The target is the ribosomal silencing factor RsfS from the PVC group.

Target sequence: MNSLELAQALARALDEKQASAIRVLDVRKTSSITDFHILATGTSSPHLRALANELRARLKELGVPGYRSTGTPESGWVVSDCVDVIVHLFSPEARAYYDLDDLWKDAPVIDV

Starting minibinder sequence: SFKKEVLEELDSLQEFFQKIAEEFMKDPKLPKEEKKKFFKKLFKFLMISLVLQRKIEEIDEDDDEEIIELLEEFGIEEIIEELKEIIEEYYNQ

Predicted starting complex, target first:
Amino acid sequence: MNSLELAQALARALDEKQASAIRVLDVRKTSSITDFHILATGTSSPHLRALANELRARLKELGVPGYRSTGTPESGWVVSDCVDVIVHLFSPEARAYYDLDDLWKDAPVIDV
Amino acid sequence: SFKKEVLEELDSLQEFFQKIAEEFMKDPKLPKEEKKKFFKKLFKFLMISLVLQRKIEEIDEDDDEEIIELLEEFGIEEIIEELKEIIEEYYNQ
């Protein structure tokens, strides 16, 4: 499974679990760290926890090794390093406040 | 070991800086632009430190020089110092 297919699969998993404002950012031309960033919003700490759990389950199902995570649903920002894809789960307050969408406004957006 | 100490220190810094970010976000007296400044640098630190931890885990336990070269290549100390400076300014106001 290539990195684009992984990014799309993870974005679809988040959508199935009712995440909102899902954006897949293609940074292959500008980043040496990863191929894609995914930004997504959950409505509450329990929702963020459910989204994080879904990512972990889907990565295990897909056989993706090397998963590492930091942050907590209670903090409103969870980062999941899926190697070729990095996923950011935000509360609405954290998403709006830190405005990561603006940080990467020039990166190509992948339709999901 | 040096490898284990580096991995643990990066874990600790990740947790520490994220706790500070949570406090910054909740502080109504801190201007939004100052919160964004910290968050952008924190974001850079988290991305780089996570990748470093993954790469360091692949290095032999006794190859301290290779670990040091990776840390220097990614410029992690400079990023840490920048975050510390912002935190110091915040608590000295």

All structures here were predicted, and every binding outcome was computed from them rather than measured.

## Mutant 1: Q14->L/L50->T

The binder's Q14, on helix 1, grazed target T70, while its L50, on helix 2, lay against the target's strand residues R68, T70, V79 and D81. With both substituted, the binder was predicted to perform about like the starting design, which was kept.

The new L14 packed against target T70, and T50 hydrogen-bonded to the same residue. However, position 50 lost target V79, and binder D11 lost its salt bridge to target R68. The gains and losses may have cancelled.

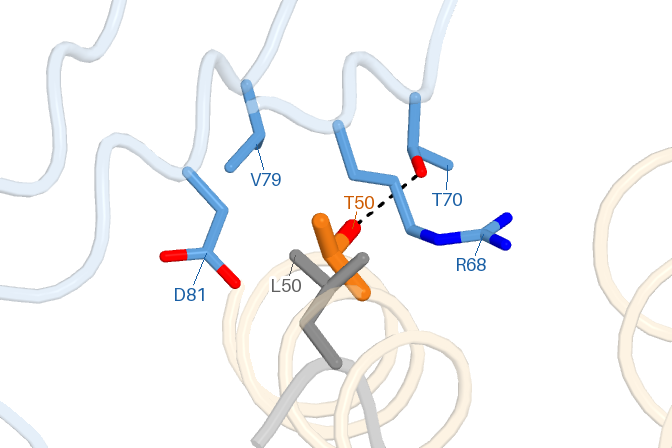
L50->T, with the old side chain in gray, the new one in orange, and target R68, T70, V79 and D81 in blue. In every panel, a dashed line is a polar contact in that particular model; the text goes by what most predictions agree on, which may be fewer bonds.

## Mutant 2: L30->I/L50->H

Binder L50, resting on the target's strands, now became histidine, and L30, a loop residue with no lasting target contact, became isoleucine. With this pair, the binder was predicted to rank below the starting design.

No reliable bound arrangement emerged. A rigid, polar ring may fit poorly beside target V79, although the loop substitution could also have contributed.

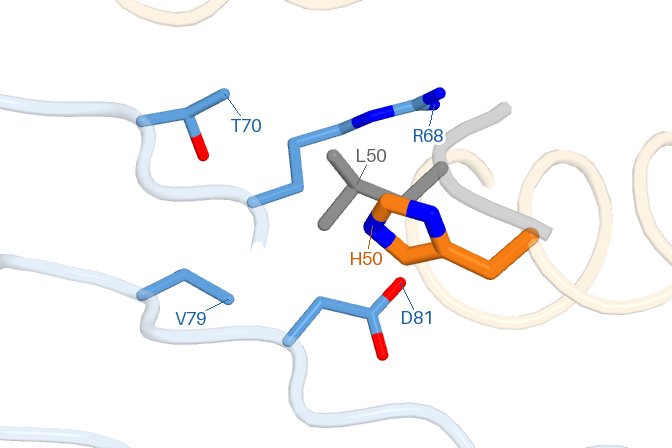
L50->H beside target R68, T70, V79 and D81.

## Mutant 3: A21->Y/K32->V

Binder A21, on helix 1, only brushed target Y98, and binder K32, on helix 2, leaned on target Y97. Upon A21->Y/K32->V, the complex was expected to form less readily than with the starting design.

The binder's placement was uncertain. Tyrosine may have been too bulky for the space around alanine, or valine, which is short and a weak helix former, may have replaced lysine poorly.

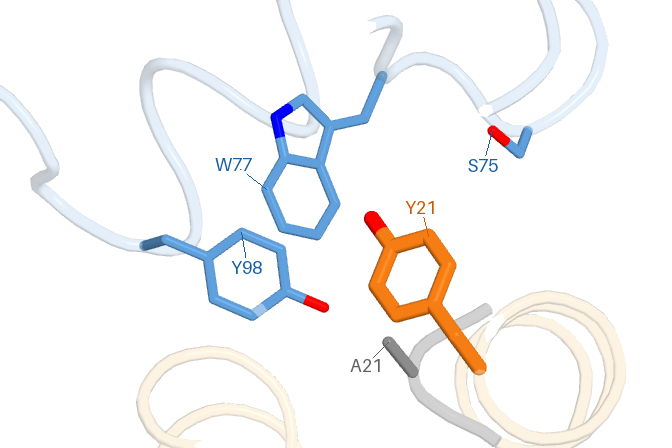
A21->Y with target S75, W77 and Y98.

## Mutant 4: K32->Y/R54->A

On binder helix 2, K32 touched target Y97, while R54 formed a salt bridge with target D81 and lay against V83. For the K32->Y/R54->A mutant, the predicted strength of binding fell below that of the starting design.

The new contacts could not be established. Alanine cannot pair with an aspartate, which offers a plausible reason, but its effect was not separated from that of the tyrosine.

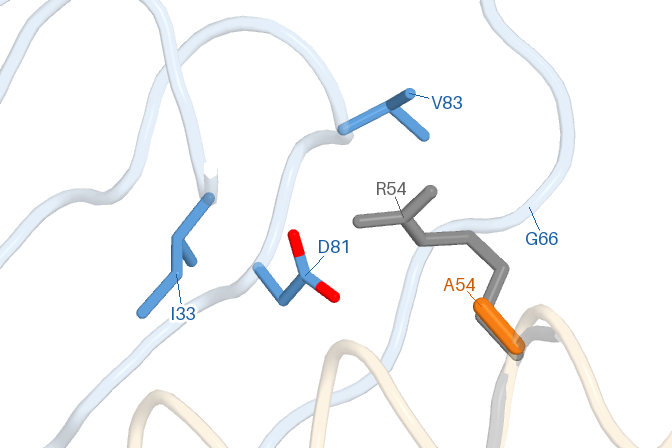
R54->A, with the mutant overlaid on the earlier design's pose, near target I33, G66, D81 and V83.

## Mutant 5: F43->Y/Q53->N

Binder F43, midway along helix 2, sat in a largely hydrophobic patch of target W77, H88, L100, L103 and W104. Farther along, binder Q53 touched and hydrogen-bonded to target R68. F43->Y/Q53->N was evaluated for its effect on binding, and the prediction was favorable, making this the best design so far.

Y43 kept most of the ring's packing and hydrogen-bonded to target W104, while N53 touched target R68 without a hydrogen bond. Binder K36 traded its salt bridge with target D99 for packing against Y97, and binder L50 lost target R68. The tyrosine hydroxyl may have helped by finding a polar partner within the patch, though this mutant alone could not assign the credit.

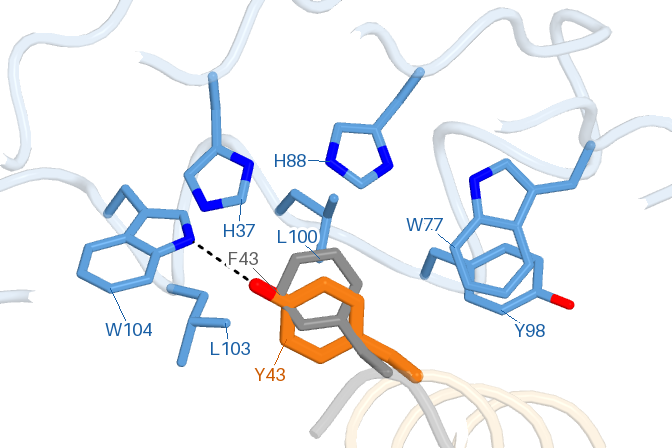
F43->Y among target W77, H88, L100, L103 and W104.

## Mutant 6: K40->I/R54->K

Binder K40, on helix 2, skimmed target Y97, Y98 and D99. Binder R54 now hydrogen-bonded to the backbone of target I33 as well as contacting D81 and V83. Assessed with both substitutions, the binder was predicted to fall far short of the best design so far.

No dependable pose was found. Both substitutions could have hurt: isoleucine removes a positive charge near an acidic residue, and lysine keeps arginine's charge but lacks its broad hydrogen-bonding group.

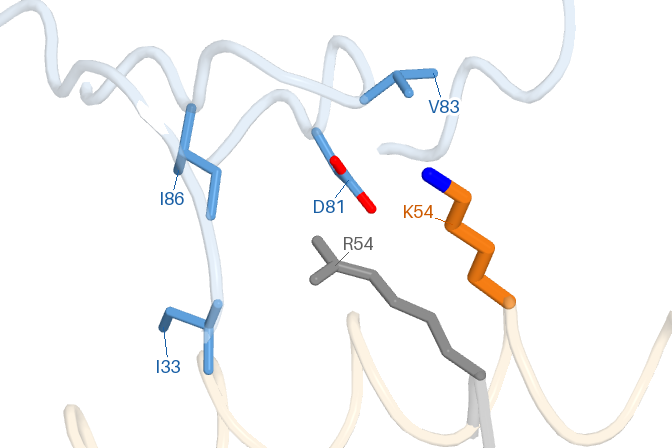
R54->K near target I33, D81, V83 and I86.

## Mutant 7: K4->E/Q18->N

On binder helix 1, K4 had no consistent target partner, whereas Q18 hydrogen-bonded to the backbone of target G71. With K4->E/Q18->N, predicted binding ranked below that of the best design so far.

The bound geometry remained unresolved. Asparagine carries the same amide on a shorter arm and may not have reached the backbone. An indirect effect of the charge reversal was also possible.

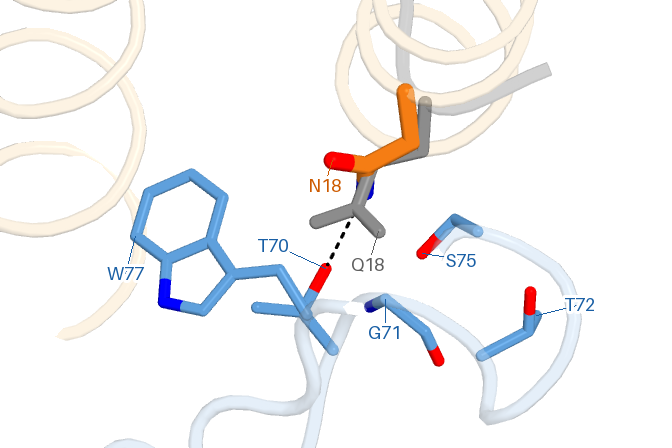
Q18->N with target T70, G71, T72, S75 and W77.

## Mutant 8: N53->D

Binder N53 rested against target R68. Upon N53->D, the complex was predicted to form about as readily as with the best design so far, and asparagine was retained.

D53 preserved the packing and added a salt bridge to target R68. Such a pair often yields little at a protein surface, perhaps because both charges give up favorable contact with water.

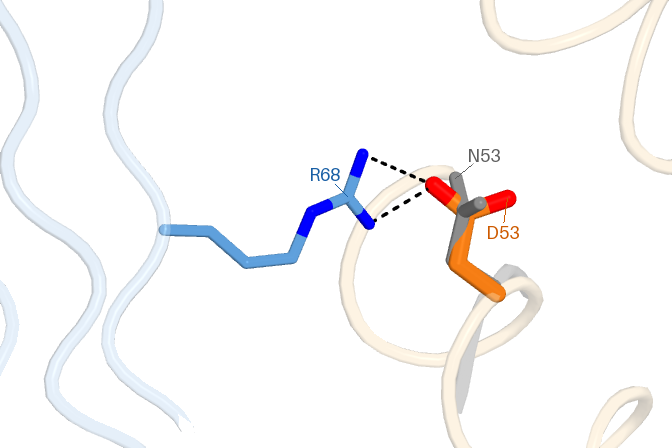
N53->D next to target R68.

## Mutant 9: Q18->T/K35->L

Binder Q18 reached the backbone of target G71, and binder K35, on helix 2, lay against target Y97. For Q18->T/K35->L, computed binding weakened relative to the best design so far.

The model gave no trustworthy contacts. Threonine, like asparagine, is shorter than glutamine, again suggesting that reach mattered at position 18, although both tests included a second substitution.

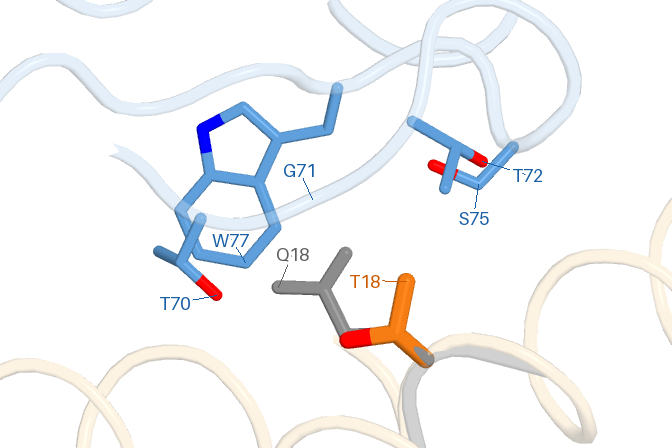
Q18->T, with the mutant superimposed on the earlier design's pose, beside target T70, G71, T72, S75 and W77.

## Mutant 10: N53->K/R54->Y

Binder N53 contacted target R68, and its neighbor R54 engaged target I33, D81 and V83. When N53->K/R54->Y was evaluated against the best design so far, the predicted effect on binding was strongly unfavorable.

The binder could not be placed with confidence. Lysine may have repelled target R68, and tyrosine could not supply a positive charge for target D81.

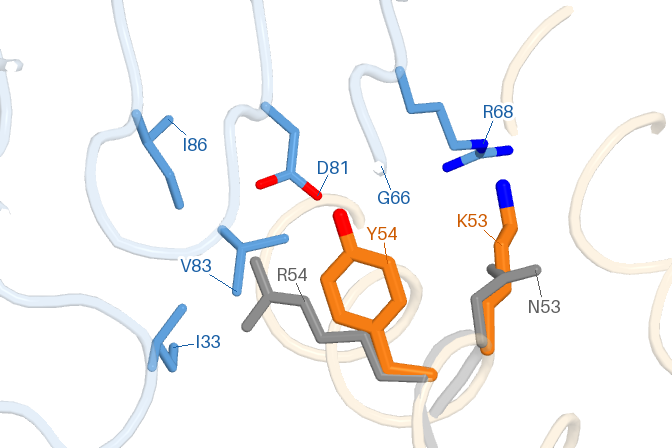
N53->K/R54->Y, with the mutant overlaid on the earlier design's pose, near target I33, R68, D81 and V83.

## Mutant 11: Q14->M/K36->E

Binder Q14 made glancing contact with target T70, while binder K36, on helix 2, packed against target Y97. Assessed with Q14->M/K36->E, the binder was predicted to underperform the best design so far by a wide margin.

No clear binding mode emerged. Glutamate may have been repelled by target D99, the lysine's salt-bridge partner in the starting design, but the methionine's share remained unknown.

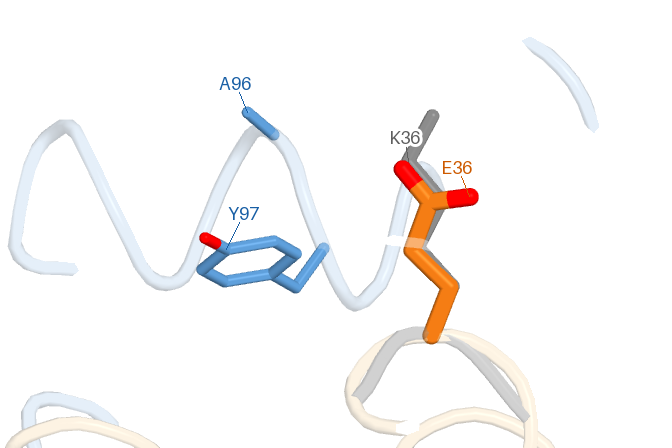
K36->E, with the mutant set onto the earlier design's pose, alongside target A96 and Y97.

## Mutant 12: M25->Q

Binder M25, on helix 1, lay against target E93, A94 and Y97. With M25->Q, the binder was predicted to rank far above the best design so far, and the substitution was carried forward.

Q25 hydrogen-bonded to target Y98. Elsewhere, binder Y43 gained packing with target V79 and F90 and a hydrogen bond to H88, while binder K35 and F39 lost target Y97. The amide probably suited this partly polar edge better than methionine did, and may have let the whole binder settle differently.

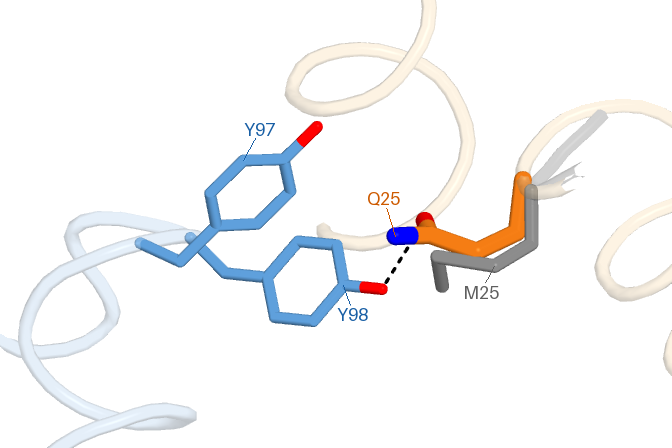
M25->Q, with the old binder overlaid on the new pose, near target Y97 and Y98.

## Mutant 13: V51->T/E57->N

On binder helix 2, V51 packed against target I33, and E57 lightly touched target R68. Upon V51->T/E57->N, the complex was expected to form much less readily than with the best design so far.

The pose was too uncertain to interpret. Threonine may have put a hydroxyl against a hydrophobic partner, and asparagine may have removed a useful attraction to the target's arginine.

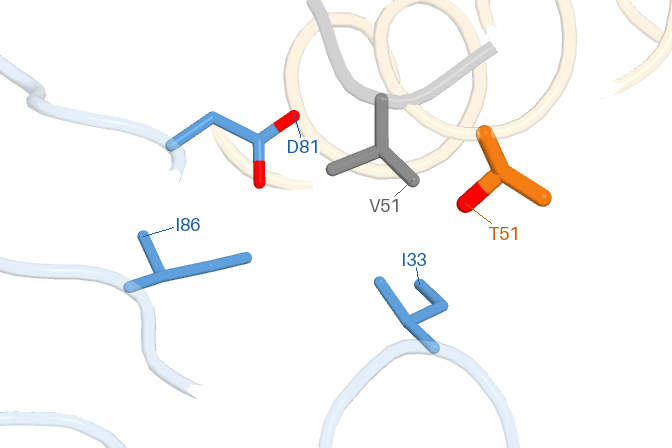
V51->T with target I33, D81 and I86.

## Mutant 14: Y43->F

Binder Y43 nestled among target W77, V79, H88, F90, L100, L103 and W104, hydrogen-bonding to H88. For the Y43->F mutant, predicted binding strength shrank sharply compared with the best design so far.

F43 stayed in the patch but lost the hydrogen bond and the packing with target V79 and F90. Binder K36 regained its salt bridge to target D99, which did not compensate. In this sequence, the hydroxyl apparently helped to seat the ring.

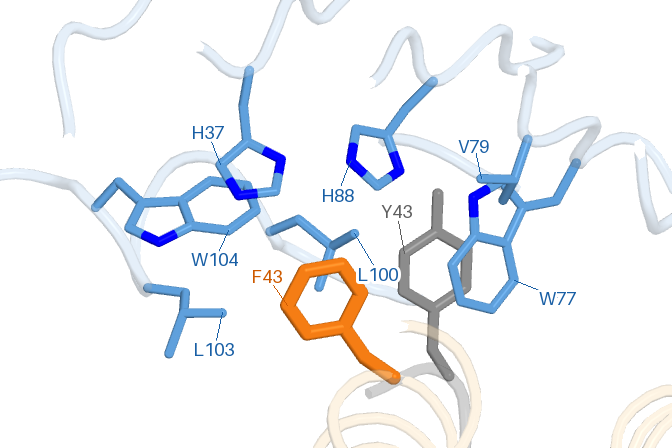
Y43->F among target W77, V79, H88, L100, L103 and W104.

## Mutant 15: K36->F/K40->S

Binder K36 now rested on target Y98, while binder K40 formed a salt bridge with target D102 and touched L103. K36->F/K40->S was evaluated against the best design so far, and the computed effect was highly unfavorable.

No convincing complex was obtained. Removing both positive charges probably weakened attraction to the target's acidic D99 and D102, though the altered shapes could also have mattered.

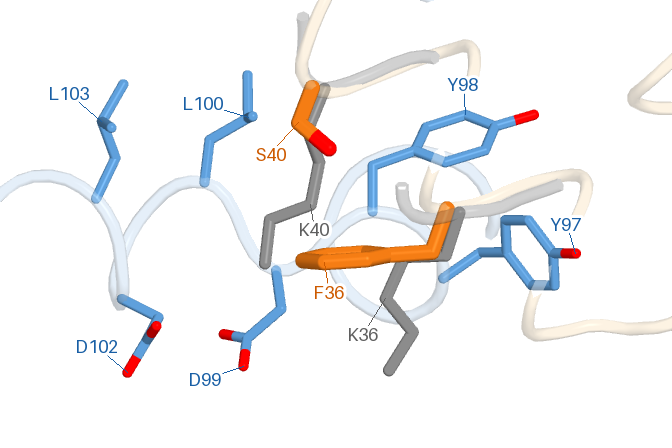
K36->F/K40->S beside target Y97, Y98, D99, L100, D102 and L103.

## Mutant 16: K40->R

Binder K40, in contact with target D102 and L103, was next replaced by arginine alone. On assessment, the binder was predicted to perform far worse than the best design so far.

There was no reliable pose, so contacts could not explain the result. Because the charge was unchanged, the site may depend on lysine's slimmer shape.

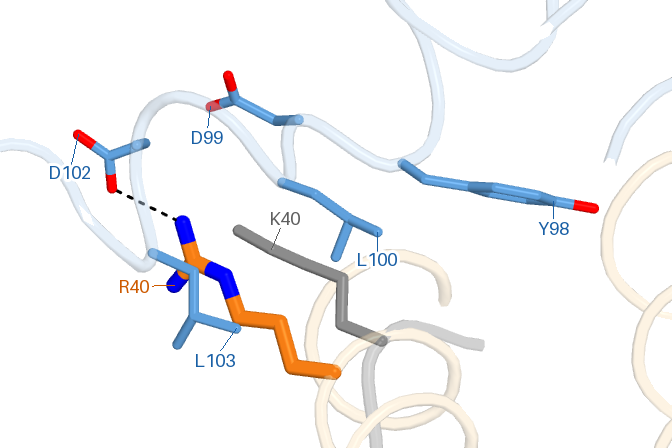
K40->R near target Y98, D99, L100, D102 and L103.

## Mutant 17: Y43->F/M47->A

Binder Y43 occupied the hydrophobic patch and hydrogen-bonded to target H88. One helical turn away, binder M47 lay against target I86 and H88. With Y43->F/M47->A, the binder was predicted to rank above the best design so far, and both substitutions were kept.

F43 packed against target W77, V79, F90 and L100, and A47 still touched target I86. Binder Q18 gained hydrogen bonds to target T70, W77 and the G71 backbone, while binder L46 lost target W77. Since Y43->F alone had been strongly unfavorable, M47->A made the difference. The smaller residue may have let phenylalanine reach target V79 and F90 without a hydroxyl to position it.

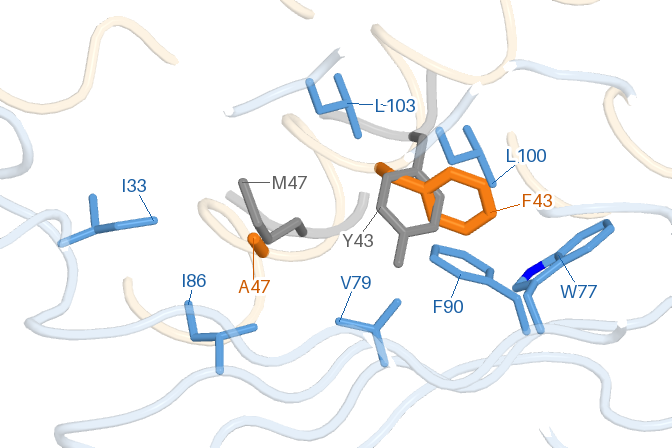
Y43->F/M47->A with target I33, W77, V79, I86, F90, L100 and L103.

## What the predictions favored

Mutant 17 was the best design overall. It differed from the start by M25->Q/M47->A/Q53->N and was predicted to bind far better, with a confidently modelled interface.

Final sequence: SFKKEVLEELDSLQEFFQKIAEEFQKDPKLPKEEKKKFFKKLFKFLAISLVLNRKIEEIDEDDDEEIIELLEEFGIEEIIEELKEIIEEYYNQ

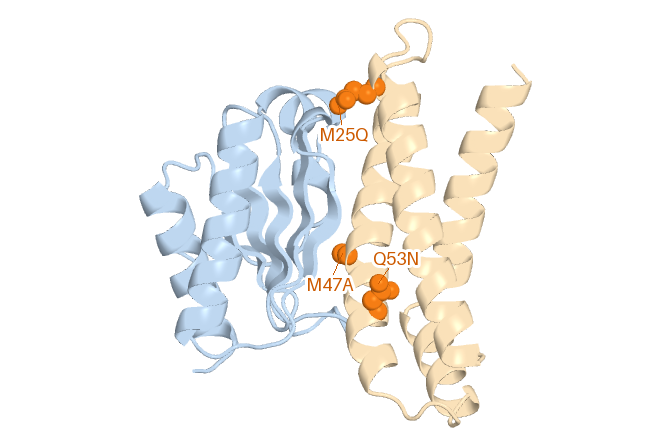
The final complex, with the target in pale blue, the binder in pale orange and the side chains that differ from the start as orange spheres.

The predictions favored a hydrophobic face on binder helix 2. Aromatic F39 and F43 covered the target's patch around W77, with L46 and L50 on its strands and I48 and V51 against its I33. Binder positions 43 and 47 were best chosen together: tyrosine was preferred beside methionine, but phenylalanine beside alanine ranked highest.

Around this core, the favored design had long, neutral hydrogen-bonding side chains on helix 1. Binder Q18 reached target T70, G71 and W77, and binder Q25 ended up bonded to the backbone of target S75. Charges were complementary, with binder K36 near target D99, K40 paired with target D99 and D102, R54 with target D81, and E57 with target R68. Binder position 53 accepted either asparagine or aspartate.

The clearest things to avoid were arginine at binder position 40 and, once Q25 was present, phenylalanine at 43 beside methionine at 47. With less certainty, because the substitutions came in pairs, the predictions also disfavored shortening the binder's Q18, enlarging A21, placing histidine at 50 or threonine at 51, and replacing K32, K36, K40, R54 or E57.